# Editing a minibinder against the glutaredoxin domain of monothiol glutaredoxin-4

The target was the glutaredoxin domain of monothiol glutaredoxin-4 from *Schizosaccharomyces pombe*.

Target sequence: NERLSTLTNAHNVMLFLKGTPSEPACGFSRKLVGLLREQNVQYGFFNILADDSVRQGLKVFSDWPTFPQLYIKGEFVGGLDIVSEMIENGELQEMLPN

Starting binder sequence: MSMSAEEFLRRARELLARVAERVAARFRRSRLRLLRAAGISPEELSERVREGMARAEEEAIDRILAAVFRQMVEEWLESQ

Backbone model:
């Protein structure tokens, strides 16, 4: 949990995905990366395929069973579908740090 | 540490229930933000409008749960 707390707080906006933003390893991760790019969101990232203990731990830590996972100011916001809804209703931009 | 389909489905049902609660809470917050932005007090909504909003939210929750479940199946299969 200490390591997971450190990772989720490493940047104001933190993305945990399969692969990297330049080479997403699954369609869900690729789609979320694309949404963040369209919204000009600056973020840090972690490729959960590189560390299975982080991958499995984050499911428990966030109580969310899938990837990608987005964190803002250390708080789990959601995965692809929730973030997509937040973009559609304008909420994501209001949550971003200035 | 592979997981049987029966155990996966049991855990998935429990997790999806929590996902549904979390999504519902987010929709409530989003509704309040949209109403506030429009200058509308939640108490001013007619029953018809409230029911329509509730129905739309239920449909969206169902879509999200189906999508999350599909993602959970993929995650489980990768662990086999």
């Amino acid at each position: 949990n200490e390591r997971l707390s450190t990772l989720t707080n490493a940047h104001n906006v933190m993305l945990f995905l399969k692969g990297t933003p330049s080479e997403p390893a699954c369609g869900f991760s690729r789609k979320l990366v694309g949404l963040l790019r369209e919204q000009n969101v600056q973020y840090g990232f972690f490729n959960i395929l590189a560390d299975d203990s982080v991958r499995q731990g984050l499911k428990v830590f966030s109580d969310w069973p899938t990837f990608p996972q987005l964190y803002i100011k250390g708080e789990f916001v959601g995965g692809l579908d929730i973030v997509s809804e937040m973009i559609e209703n304008g909420e994501l931009q209001e949550m971003l740090p200035n | 540490m592979s997981m049987s389909a029966e155990e996966f489905l049991r855990r998935a049902r429990e997790l999806l229930a929590r996902v549904a609660e979390r999504v519902a809470a987010r929709f409530r917050r989003s509704r309040l933000r949209l109403l506030r932005a429009a200058g509308i007090s939640p108490e001013e909504l007619s029953e018809r409008v409230r029911e329509g909003m509730a129905r739309a939210e239920e449909e969206a929750i169902d879509r999200i749960l189906a999508a999350v479940f599909r993602q959970m199946v993929e995650e489980w299969l990768e662990s086999q």

All structures and effects on binding described here were computed, and only experiments could confirm them.

## Variant 1: V19T

The predicted effect of V19T was neutral, so the starting design remained the reference, the best design so far. In the binder's first helix, V19 had rested against target W64 and P65. Threonine, similar in size but more polar, only grazed target W64 and I82. Binder L15 picked up contacts with target W64 and P65, which may have compensated.

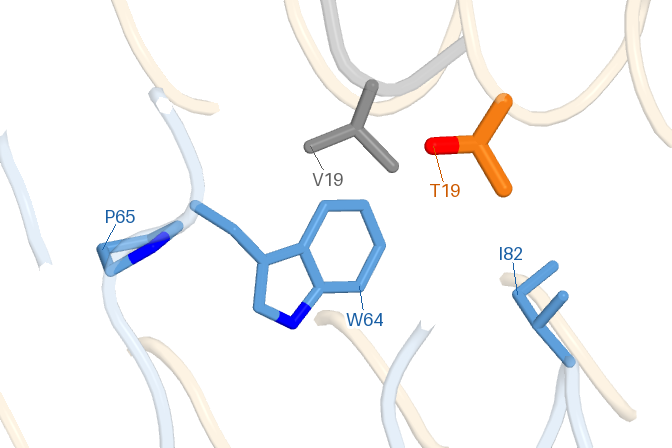
V19T beside target W64, P65 and I82, with the old side chain in gray, the new one in orange and target residues in blue. These views use one predicted model apiece and draw its polar contacts as dashes; the text follows the consensus of the predictions, so the two can differ.

## Variant 2: Q71R

Q71R, in the second helix, had a negative predicted effect. Glutamine had lain against target F28 and T66 and hydrogen-bonded to T66. Arginine kept both neighbors, reached target L80 and formed a salt bridge with target D81, but gave up the hydrogen bond. A compact, neutral amide may have suited this site better than a longer, charged group.

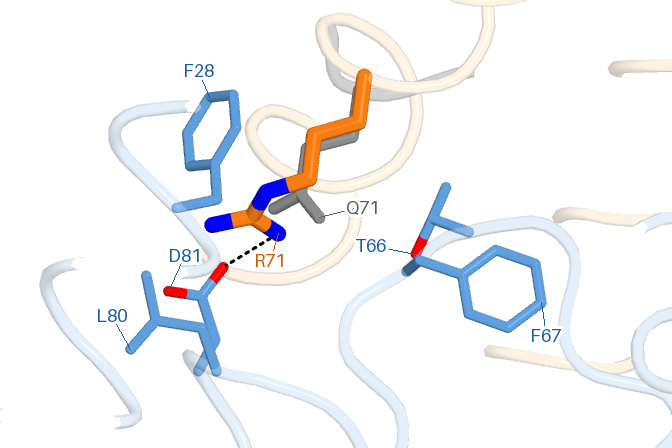
Q71R with target F28, T66, F67, L80 and D81.

## Variant 3: D62R+E75D

Together, the second-helix edits D62R+E75D left predicted binding about the same. Binder position 62 had no lasting contact with the target before or after. At position 75, the shorter aspartate preserved glutamate's salt bridges to target K18, R55 and K59, suggesting that either acid could serve this basic patch.

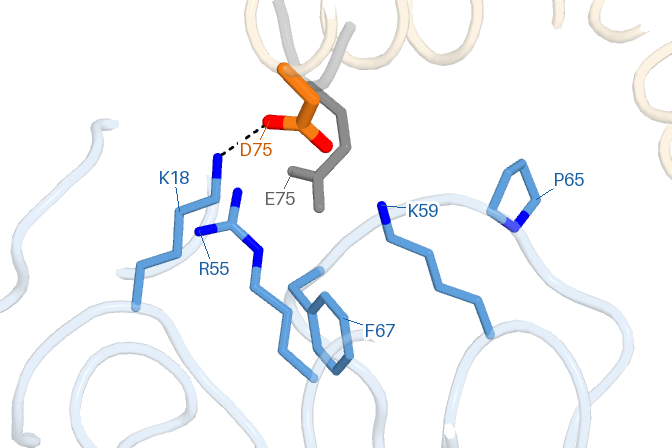
E75D near target K18, R55 and K59.

## Variant 4: R22I

For R22I, in the first helix, the predicted effect was neutral. Arginine had hydrogen-bonded to the backbone of target S62 and D63 and leaned on target W64 and F76. Isoleucine, whose side chain cannot form hydrogen bonds, simply sat against target D63 and W64. New contacts from binder L15, V23 and R26 may have balanced the losses.

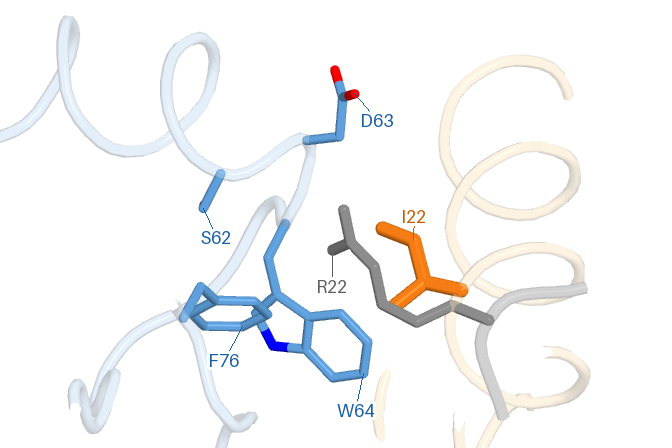
R22I with target S62, D63, W64 and F76.

## Variant 5: V19Y

The predicted effect of V19Y was negative. Tyrosine touched target W64 and I82 but lost valine's contact with target P65. Nearby, binder R22 lost its hydrogen bonds to the backbone of target S62 and D63. Those bonds had also disappeared with the tolerated threonine, so the bulk of the ring was a likelier cause than their loss alone.

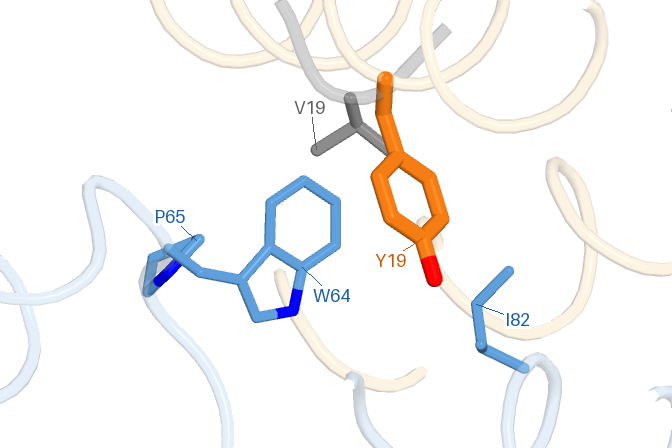
V19Y next to target W64, P65 and I82.

## Variant 6: M72Q

M72Q, in the second helix, came out negative in the prediction. Methionine had made nonpolar contact with target P65, whereas glutamine hydrogen-bonded to that residue's backbone. Binder R18 also lost its salt bridge to target D63, although binder R22 gained one there. A polar group must shed water to enter an interface, and the new bond may not have repaid that cost and the lost packing.

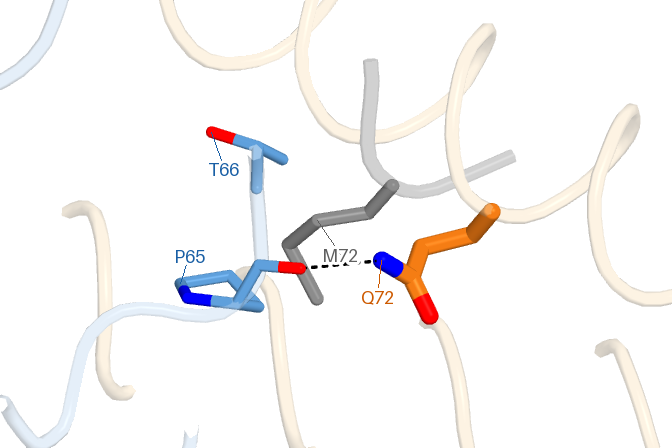
M72Q beside target P65 and T66.

## Variant 7: R33H

R33H made no appreciable difference to predicted binding. From the first helix, arginine had lain along target E91 and E94, with a salt bridge to the latter. Histidine touched target G90 and E91 and hydrogen-bonded to target E94 and the backbone of N89. This part of the target apparently accepted either set of polar contacts.

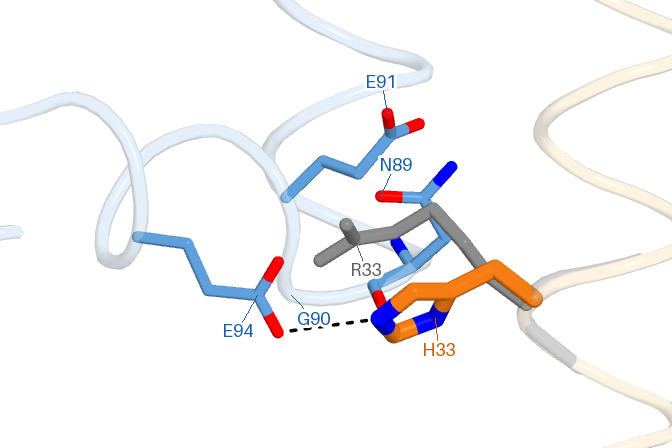
R33H with target N89, G90, E91 and E94, the old binder superimposed on the new pose.

## Variant 8: E75D

On its own, E75D had a slightly positive predicted effect and became the new reference. Aspartate kept the salt bridge to target K18 but not those to target R55 and K59. Elsewhere, binder V23 met target W64 and binder R33 paired with target E91, while binder R22 and F27 lost contacts. These exchanges did not clearly explain the small gain, which had not appeared when D62R accompanied the edit.

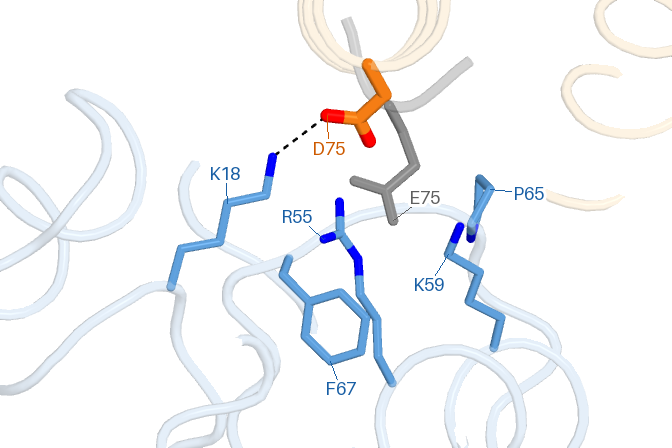
E75D alone, with target K18, R55, K59, P65 and F67.

## Variant 9: R22N+M72I

Against the reference carrying D75, the predicted effect of R22N+M72I was negative. Asparagine hydrogen-bonded to the target backbone at D63, where arginine had used S62, and touched target W64. Isoleucine lost methionine's contact with target P65 and only brushed T66. Binder R26 also lost its salt bridge to target E91. The loss of packing on the proline echoed M72Q, though neither edit could be blamed separately.

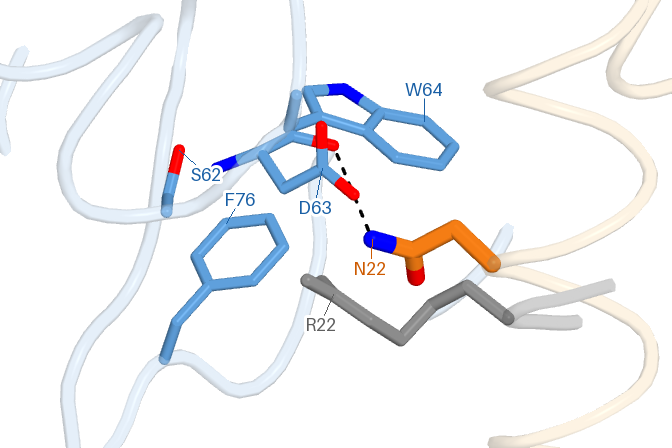
R22N among target S62, D63, W64 and F76.

## Variant 10: F27E+R28E

F27E+R28E, in the first helix, had a positive predicted effect, and both edits were carried forward. Neither position had held a stable target contact in the reference. Afterward, binder E28 still had none, and binder E27 sat near target E85, a pairing of like charges that is normally unfavorable.

The direct contacts therefore did not explain the gain. It may have been indirect: binder R22 regained target W64, and binder R26 touched target I82 and formed a salt bridge with E85, although other contacts were lost.

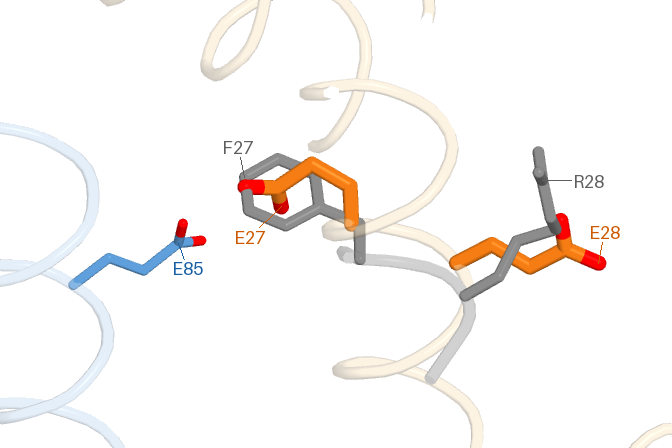
F27E+R28E with target E85.

## Variant 11: R48E

The prediction for R48E was neutral, and the edit was not kept. Neither arginine nor glutamate at this second-helix position engaged the target consistently. Reversing a charge away from the interface seemed to matter little, which suggested that making the binder more acidic was not enough by itself.

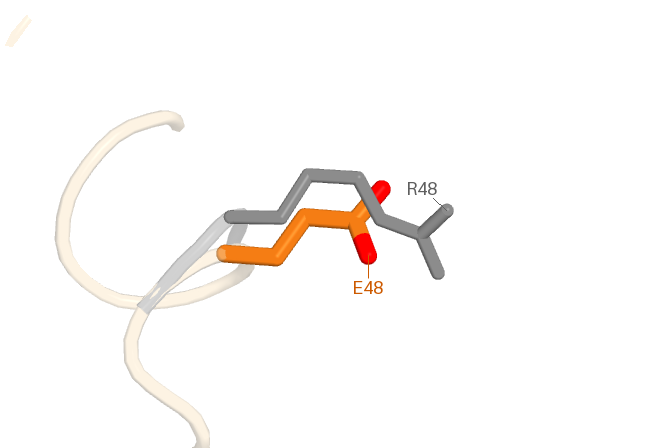
R48E, with no target residue close enough to be drawn.

## Variant 12: L15N+S41A+A67S

The combined predicted effect of L15N+S41A+A67S was positive, making this variant the reference. In the first helix, N15 settled against target P65, which leucine had only skimmed. Binder position 41, in a loop, had no persistent target contact with either side chain. In the second helix, S67 hydrogen-bonded to target D81, which alanine had scarcely reached, and binder Q71 gained a hydrogen bond to the same aspartate.

Hydroxyl and amide donors suit a carboxylate, so these bonds offered a plausible explanation, but no variant separated the three edits.

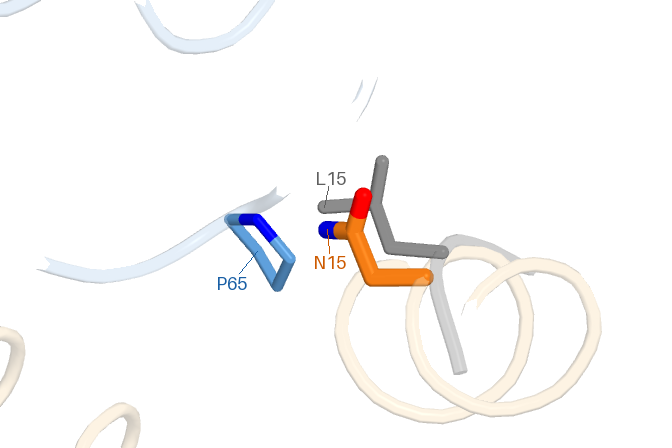
L15N beside target P65.

## Variant 13: E27N

E27N was neutral in its predicted effect, so glutamate stayed. Asparagine removed the like-charge pairing with target E85 and made no lasting contact of its own. Binder R63 gained a salt bridge to target E85, while binder E78 lost one to target R55. Any repulsion from binder E27 was probably mild, or its relief was canceled by the other shifts.

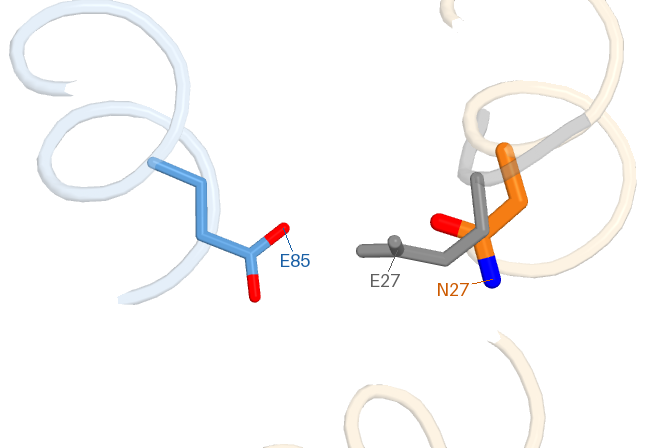
E27N near target E85.

## Variant 14: R18H+R22Y+Q71W

For R18H+R22Y+Q71W, the predicted effect was negative. H18 replaced a salt bridge to target D63 with a hydrogen bond. Y22 kept arginine's nonpolar neighbors but bonded to the target backbone at F76 and V77 instead of S62. W71 spread across target K18, F28, T66 and F67 and bonded to the F67 backbone, giving up glutamine's hydrogen bonds to target T66 and D81.

As with Q71R, a larger residue at binder position 71 lost the bond to target T66, although the other two edits could also have contributed here.

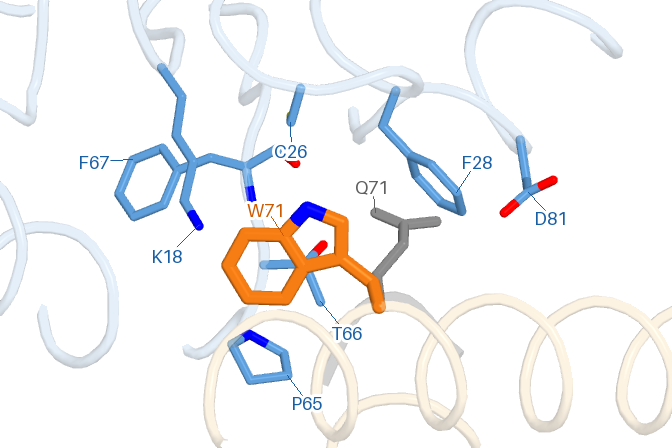
Q71W with target residues including K18, F28, T66, F67 and D81.

## Variant 15: V19M+E27R

V19M+E27R had a slightly negative predicted effect. Methionine retained valine's contacts with target W64 and P65, and arginine turned the like-charge pairing with target E85 into a salt bridge. However, binder R22 and V68 both lost contact with target W64. The longer methionine may have disturbed packing around that tryptophan, though its effect was not separated from that of E27R.

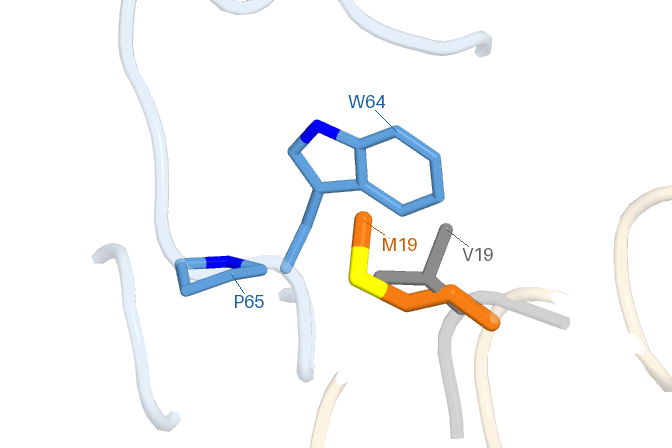
V19M against target W64 and P65.

## The final design

The best design was variant 12, which carried L15N+F27E+R28E+S41A+A67S+E75D. Relative to the start, the predicted effect was large and positive, and the interface was modeled with confidence.

Final binder sequence: MSMSAEEFLRRARENLARVAERVAAREERSRLRLLRAAGIAPEELSERVREGMARAEEEAIDRILASVFRQMVEDWLESQ

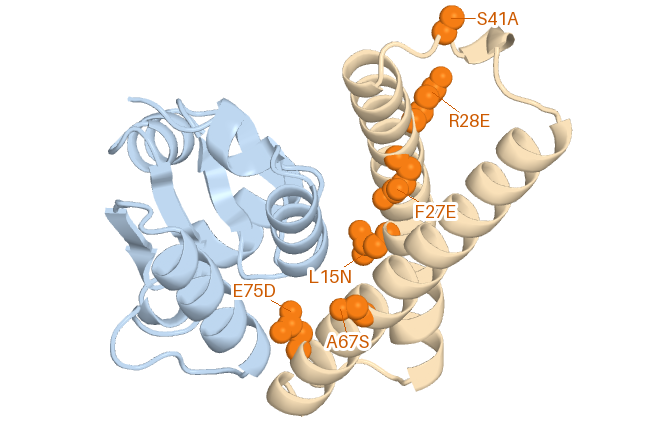
The whole final complex, with the target in pale blue, the binder in pale orange and side chains that differ from the start as orange spheres.

## What the predictions favored for this target

The predictions favored nonpolar contact with target W64 and P65, supplied by binder V19, V68 and M72, with N15 and R22 alongside. Position 19 did best with a compact side chain, and both variants that replaced M72 fared worse. Around target T66 and D81, the favored design used modestly sized, neutral hydrogen-bond donors, binder Q71 and S67.

Complementary charges surrounded these contacts. Binder D75 and E78 faced target K18 and R55, with aspartate slightly preferred at position 75, while binder R18, R26 and R33 paired with target D63, E91 and E94, respectively. Binder position 22 tolerated isoleucine and position 33 histidine. Glutamates at binder positions 27 and 28 helped as a pair for unclear reasons, and asparagine served about as well at 27.

The predictions argued against a bulky ring at binder position 19, a larger side chain at 71, and edits at 72 that gave up packing against target P65. A new salt bridge did not guarantee a gain, particularly when existing hydrogen bonds or nonpolar contacts were lost along the way.